A nanobody against a chytrid Cx9C domain protein

The starting design was a 122-residue nanobody modelled against the IMS import disulfide relay-system CHCH-CHCH-like Cx9C domain-containing protein of Chytridiomycetes. Every structure and binding outcome described here came from computation rather than measurement.

Target sequence: MESALEEVAKHCHVQLMFYTQCVEKNPTNWETVCAKEKNAVTKCAEENVESLRQVKRRCADQIKTYQKCLEDNPSEPSTCVNALRALYECHNAVATESGQGA

Starting nanobody: QVQLVESGGGLVQAGASLRLSCAASGSTLGSFVATYGWYRQAPGKQRELVAAIYVNGGSTNYADSVKGRFTISRDRAKNMVYLQMNSLKPEDTAVYYCNFRSGGYIVDQDSWGQGTQVTVSS

Backbone model:
Amino acid sequence: MESALEEVAKHCHVQLMFYTQCVEKNPTNWETVCAKEKNAVTKCAEENVESLRQVKRRCADQIKTYQKCLEDNPSEPSTCVNALRALYECHNAVATESGQGA
Amino acid sequence: QVQLVESGGGLVQAGASLRLSCAASGSTLGSFVATYGWYRQAPGKQRELVAAIYVNGGSTNYADSVKGRFTISRDRAKNMVYLQMNSLKPEDTAVYYCNFRSGGYIVDQDSWGQGTQVTVSS
Repeated sequence: MESALEEVAKHCHVQLMFYTQCVEKNPTNWETVCAKEKNAVTKCAEENVESLRQVKRRCADQIKTYQKCLEDNPSEPSTCVNALRALYECHNAVATESGQGA
Repeated sequence: QVQLVESGGGLVQAGASLRLSCAASGSTLGSFVATYGWYRQAPGKQRELVAAIYVNGGSTNYADSVKGRFTISRDRAKNMVYLQMNSLKPEDTAVYYCNFRSGGYIVDQDSWGQGTQVTVSS
């Protein structure tokens, strides 16, 4: 997880810089205002960090389950801890198979 | 999901200092950017940003009303976020909330604590 962020920082520094700057300029609403900058770093990450690409593909069901749980429990996201654990375990399994932590 | 628990609130006199703590736990799952923030909500007012700290570079942002008096900081090793509040005024009376936001590759997060009351008497 943190090593994947380090890979994104290495390969996508410019896109991260623009996204970070947008977030800093828009502290209360950056989730909406900075969507273009987020999309740019996401595309760069998919092009340059295979482990993130694989997590998104192979853990799609776990991602959907967690996201739906958050939508259903917006005031108490701790209700979704089991869905989050399943996603975390999938993420780690995929990252290990990609050769990150042998 | 990041879970947040605030502590350190209380009743103090005007001019006093108080330090709020926010214990963060849980997973951030591939965040490109993340911020910790302190927000406050006084009775009859909207919740407002007090201070933010950006995880990636450590830069900070403060509301004009607290600049020079409040300091946000982070202990990465303990996964704690602090708000040092000096020269407190009655106008600082509010419920203070810790917030974590992330823009991530997998999911975005927007997590809030339950809040801690700060009351400043004259």

Numbering runs sequentially along each chain, without an antibody scheme. The binder lay across a largely helical surface. CDR1 set Phe32 and Val33 against the target's Tyr19 and nearby side chains, CDR2 met the target's Val23 and Glu24, and CDR3 combined nonpolar packing with salt bridges to the target's Glu31 and Lys38. Each variant was compared with the parent sequence, the best design up to that point.

The first variant was Ser27Glu/Asn61Phe/Arg101Gly. Ser27 and Asn61 had only grazed the target, whereas Arg101 had packed on its Trp30, hydrogen-bonded to its Pro27 backbone and paired with its Glu31. Predicted affinity fell sharply, and no reliable pose emerged. Losing the arginine was a plausible cause, though untested alone.

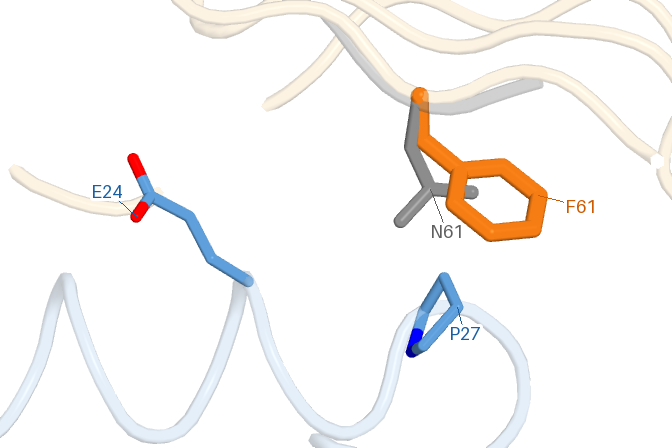
Asn61Phe overlaid on the parent's pose near target Glu24 and Pro27, with the old side chain gray, the new orange and target residues blue. Only one of the repeated predictions is pictured each time, with dashes for its possible hydrogen bonds; a bond that most other predictions lack is treated as absent in the text.

In Thr28Leu/Ser59Ile/Asn61Asp, Ser59 had hydrogen-bonded to the target's Glu24, while the other two had made glancing contacts. The combination was computed to be strongly unfavorable and could not be placed with confidence. Isoleucine cannot make that bond, and aspartate near Glu24 may have added repulsion.

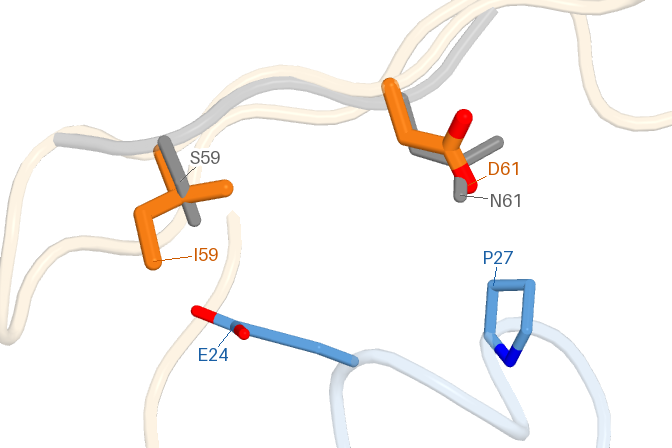
Asn61Asp and Ser59Ile overlaid on the parent's pose beside target Glu24 and Pro27.

Gly104Arg altered a CDR3 residue whose backbone had hydrogen-bonded to the target's Lys38. Predicted affinity fell, leaving the binding mode uncertain. A long cationic side chain may have suited neither the loop's shape nor the nearby lysine.

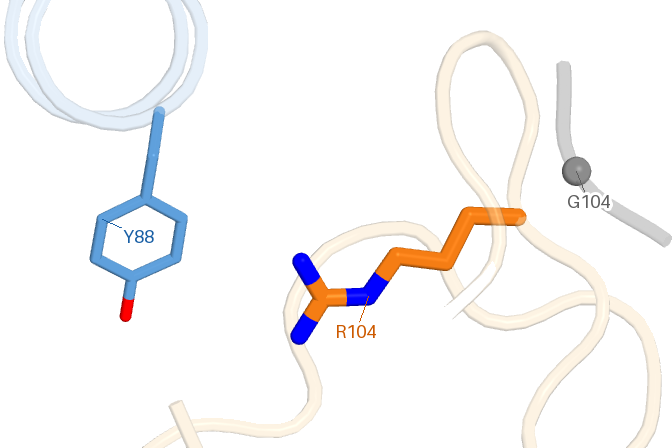
Gly104Arg, shown with target Tyr88.

Next came Tyr105Arg. The tyrosine had packed against the target's Thr42, Glu46, Leu52 and Lys56, hydrogen-bonding to Glu46 and the Leu52 backbone. The replacement was predicted to destabilize the complex severely. No dependable pose remained, but positive charge probably fitted poorly beside that leucine and lysine.

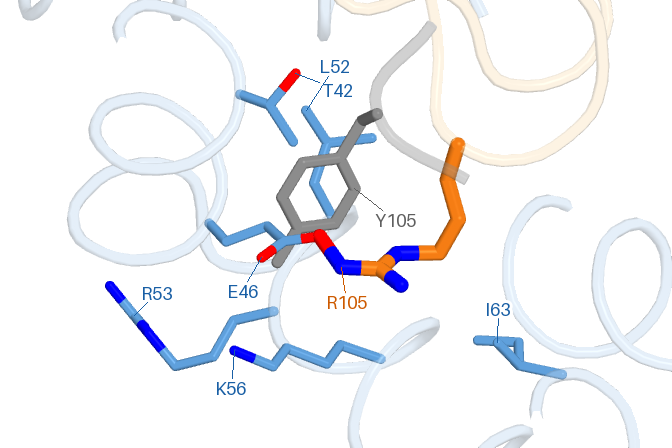
Tyr105Arg among target Thr42, Glu46, Leu52 and Lys56.

Val33Ile/Tyr54Phe/Ser102Gly followed. Val33 had rested on the target's Tyr19, Thr20 and Trp30, Tyr54 on its Val23 and Glu24, and Ser102 lightly on its Trp30. This was computed to be unfavorable. The binder shifted, bringing Ile33 onto the target's Leu16, Tyr19 and Val41 and Phe54 onto its Thr20, while framework Leu49 left the target's Pro27 and Thr28. New contacts evidently did not repay those lost.

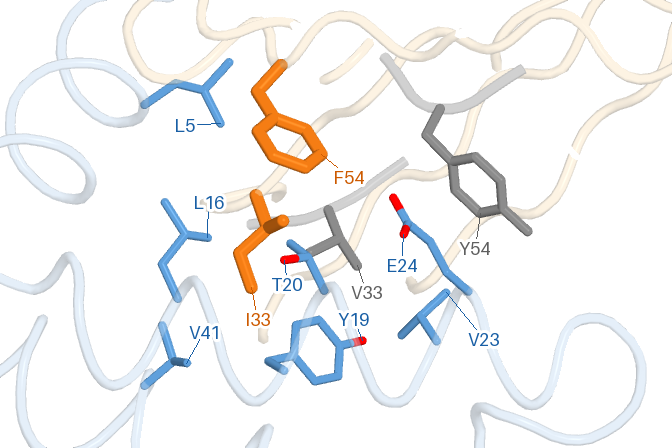
Val33Ile and Tyr54Phe with target Leu16, Tyr19, Thr20, Val23 and Val41.

Tyr54Gly/Gly103Phe removed the ring lying on the target's Val23 and Glu24 and added one where glycine had skimmed its Tyr19, Trp30 and Lys38. Predicted affinity dropped. Phe103 packed on the target's Tyr19, Val23 and Trp30, but Gly54 made little contact, binder Val33 lost target Trp30, and the Arg101 salt bridge broke. The new ring may have displaced its neighbors.

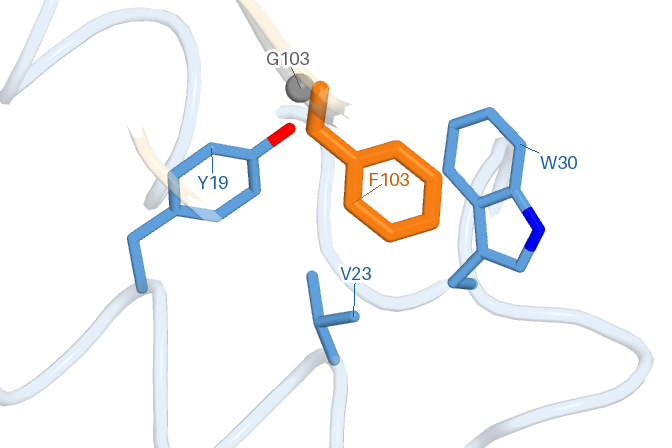
Gly103Phe with target Tyr19, Val23 and Trp30.

Leu29Phe/Tyr54Phe changed the leucine touching the target's Met1, Leu87 and Tyr88, along with the tyrosine on its Val23 and Glu24. The pair was predicted to stabilize the complex and became the parent sequence. Phe29 lay against the target's Tyr88 and His91, while Phe54 kept the tyrosine's contacts and added target Pro27. Either ring could have improved nonpolar packing.

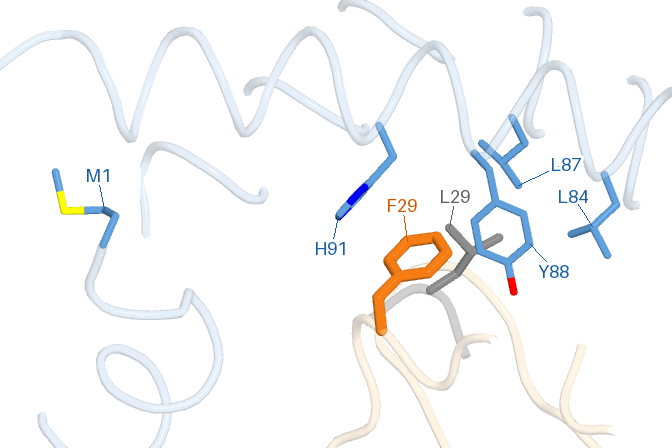
Leu29Phe with target Met1, Leu87, Tyr88 and His91.

In Val33Ile/Thr35Val/Gln109Tyr, Val33 had packed on the target's Tyr19, Thr20, Val23 and Trp30, Thr35 had brushed the last two, and Gln109 had lacked a steady partner. Predicted affinity was essentially unchanged, so the parent stayed. Ile33 lost target Trp30, and Val35 and Tyr109 touched the target only lightly, apparently adding little.

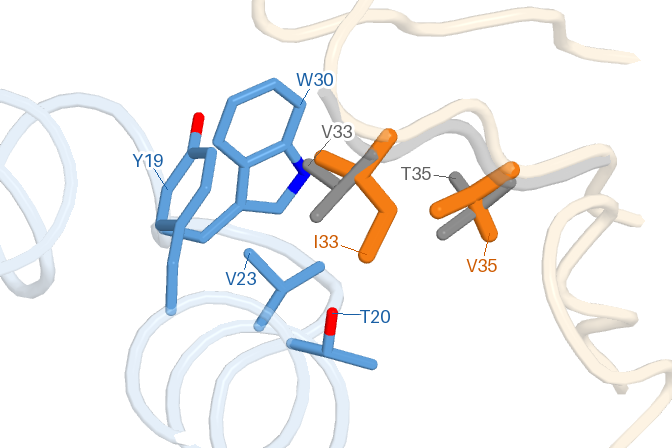
Val33Ile and Thr35Val beside target Tyr19, Thr20, Val23 and Trp30.

Phe29Leu/Tyr105Ile replaced the ring on the target's Tyr88 and His91 and a tyrosine that in this parent packed only on its Leu52. The result was computed to be neutral and was not kept. Leu29 covered the target's Leu87, Tyr88 and His91, and Ile105 its Leu5 and Leu52. Aliphatic side chains seemed adequate, although opposing effects could have cancelled.

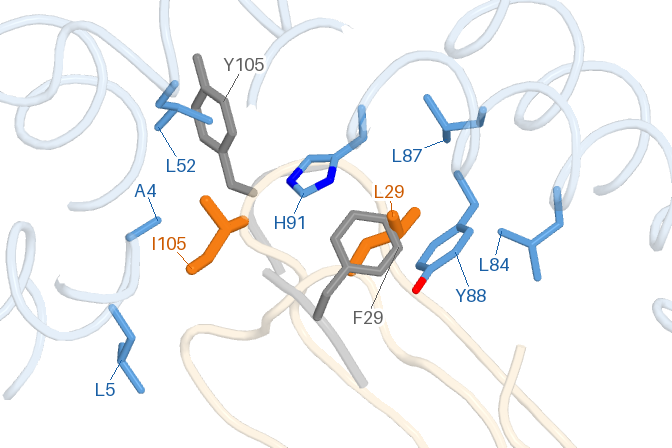
Tyr105Ile and Phe29Leu with target Leu5, Leu52, Leu87, Tyr88 and His91.

Phe32Asp/Ser59Met/Asp110Thr came next. Phe32 had nestled among the target's Leu5, Val8, Tyr19, Val41, Thr42 and Ala45, Ser59 had bonded to its Glu24, and Asp110 had sat near its like-charged Glu31. Predicted affinity fell steeply, with no trustworthy pose. Burying a carboxylate in that nonpolar pocket probably outweighed any relief of repulsion.

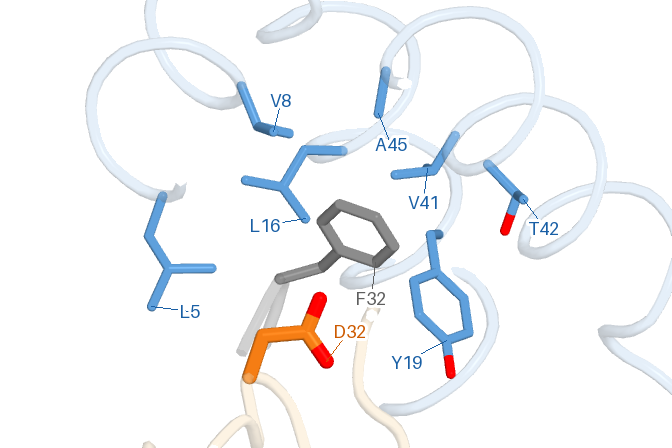
Phe32Asp amid target Leu5, Val8, Tyr19 and Val41.

Tyr36Phe/Tyr105Pro/Gln109Tyr combined two positions lacking steady contacts with the tyrosine on the target's Leu52. It was computed to be favorable and was carried forward as the parent sequence. Pro105 packed on the target's Leu5 and Leu52 and made a backbone hydrogen bond to its Lys56, while binder Ile106 also reached Leu52. Phe36 stayed clear, and Tyr109 grazed target Leu84. Proline may have braced the loop, but its contribution was not isolated.

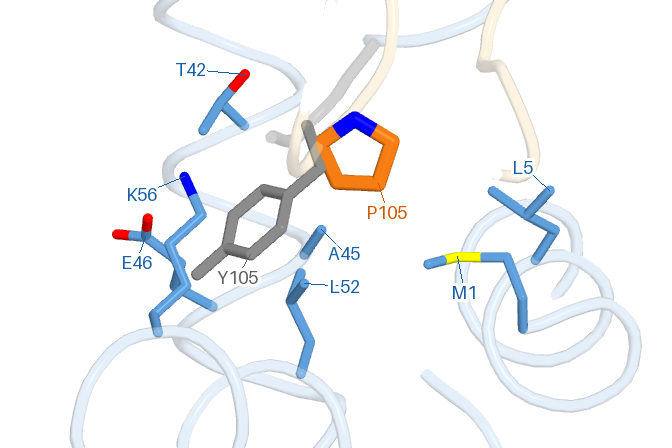
Tyr105Pro with target Leu5, Leu52 and Lys56.

Phe32Thr changed only the ring in the pocket, which now included the target's Leu16. This was predicted to destabilize the complex greatly. Of the pocket residues, threonine reached only Leu16, and contacts elsewhere rearranged. The small polar side chain apparently left the site unfilled.

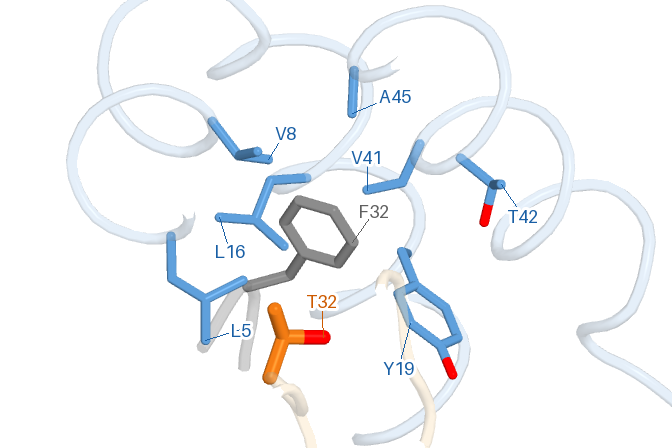
Phe32Thr with target Leu5, Val8, Leu16, Tyr19 and Val41.

In Phe54Tyr/Asn56Gln/Pro105Phe, Phe54 had touched the target's Val23 and Glu24, Asn56 nothing consistently, and Pro105 its Leu5, Leu52 and Lys56. Predicted affinity declined. Tyr54 kept the same partners, and Gln56 found none. Phe105 spread across the target's Thr42, Ala45, Glu46, Leu52 and Lys56, but the backbone bond to Lys56 vanished, as did binder Ile106's packing on Leu52. Loop geometry perhaps mattered more than contact area.

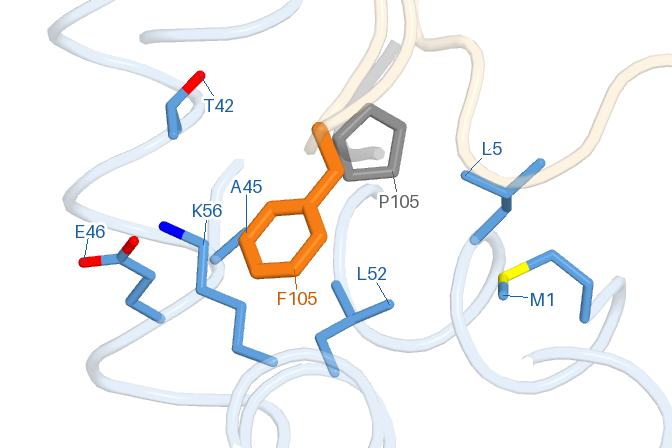
Pro105Phe with target Thr42, Ala45, Glu46, Leu52 and Lys56.

Val33His/Gly104Trp enlarged the valine against the target's Tyr19, Thr20, Val23 and Trp30 and the glycine just touching its Lys38. The pair was computed to be highly unfavorable, and its placement was unresolved. Crowding at either site was possible, and would fit the earlier Gly104Arg result.

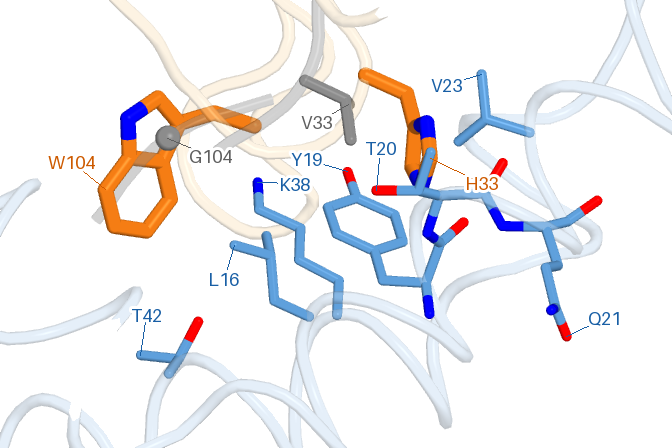
Val33His and Gly104Trp overlaid on the parent's pose near target Tyr19, Thr20, Val23 and Lys38.

Phe32Trp/Arg101Asn altered the pocket ring and the arginine engaging the target's Thr28 backbone, Trp30 and Glu31. A large fall in predicted affinity followed, without a credible pose. Tryptophan may have been too big, and asparagine could not supply the salt bridge.

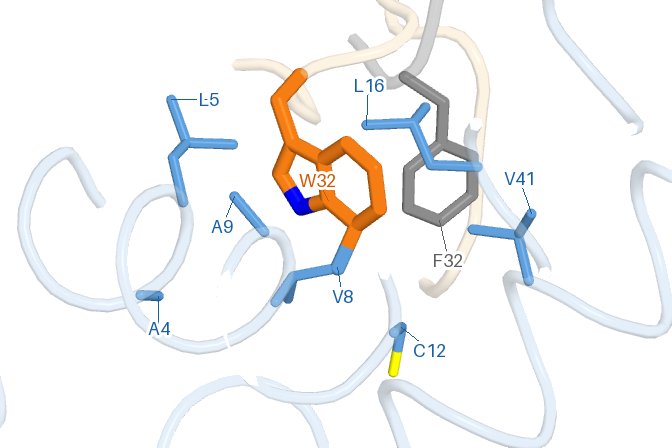
Phe32Trp among target Leu5, Val8, Leu16 and Val41.

Gly103Arg/Asp108Glu changed the glycine near the target's Tyr19, Trp30 and Lys38 and the aspartate paired with that lysine. It was predicted to destabilize the complex markedly. Yet Arg103 packed on the target's Trp30 and paired with its Glu31, while Glu108 kept the salt bridge and added a backbone bond to target Gln67. Binder Val33 lost target Thr20 and Trp30, and Arg101 lost its bond to target Thr28, again suggesting that bulk at 103 disturbed neighbors.

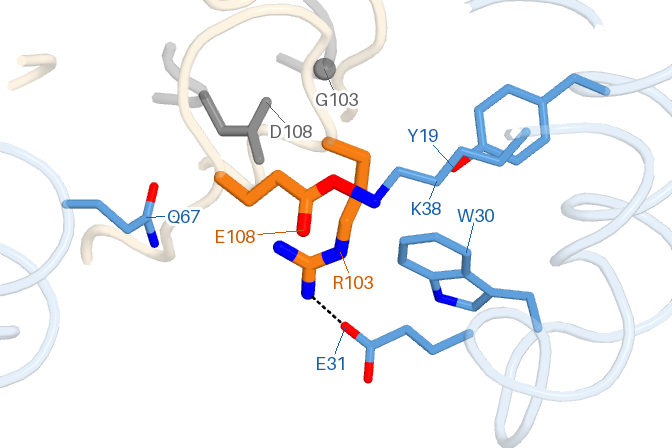
Gly103Arg and Asp108Glu with target Trp30, Glu31, Lys38 and Gln67.

Ala34Arg replaced a CDR1 residue with no steady target contact. Predicted affinity rose, and the replacement was kept. Arg34 made no steady contact either. Elsewhere, binder Gln1 engaged the target's Pro77, Phe29 traded target His91 for Tyr66, and Ser59 lost its bond to target Glu24. These contacts did not clearly explain the gain, which may have been indirect.

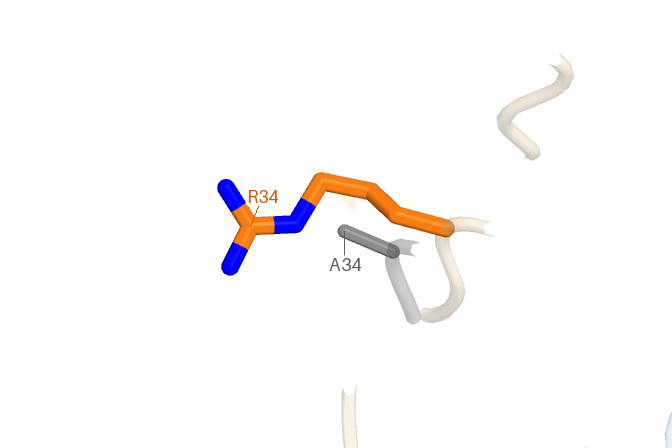
Ala34Arg, with no target residue near enough to draw.

That variant was the best overall, carrying Leu29Phe/Ala34Arg/Tyr36Phe/Tyr54Phe/Tyr105Pro/Gln109Tyr. Its predicted affinity was far above the starting design's, and its interface was modelled with confidence.

Final nanobody: QVQLVESGGGLVQAGASLRLSCAASGSTFGSFVRTFGWYRQAPGKQRELVAAIFVNGGSTNYADSVKGRFTISRDRAKNMVYLQMNSLKPEDTAVYYCNFRSGGPIVDYDSWGQGTQVTVSS

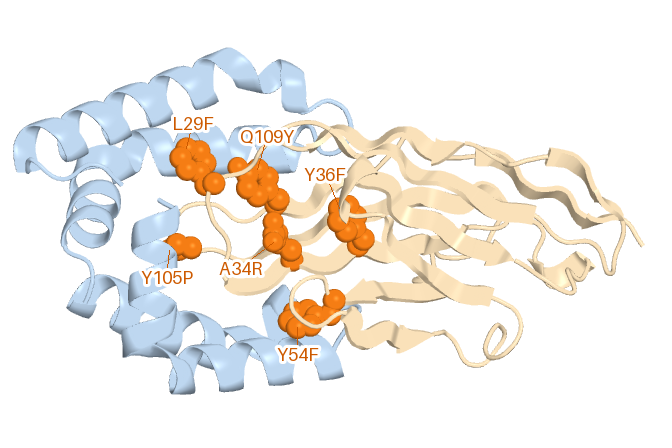
The final complex, with the target pale blue, the binder pale orange and side chains differing from the start as orange spheres.

The predictions favored, most clearly, phenylalanine at binder position 32, filling the pocket around the target's Leu5, Val8, Leu16, Tyr19 and Val41. Around it they favored nonpolar side chains: valine at 33 against target Tyr19 and Trp30, phenylalanine or perhaps leucine at 29 against target Tyr88, phenylalanine at 54 against target Val23, and proline at 105, with Ile106, against target Leu52. The best design also retained Arg101 opposite the target's Glu31 and Asp108 opposite its Lys38, though neither was tested alone, and gained from arginine at 34 outside the contact surface.

The predictions argued against a small polar residue at 32 and arginine at 104 or 105. Less directly, they disfavored charge or extra bulk at 32, removing Arg101, and large side chains in place of Gly103 or Gly104. Added contacts were a poor guide when they came at the expense of existing packing.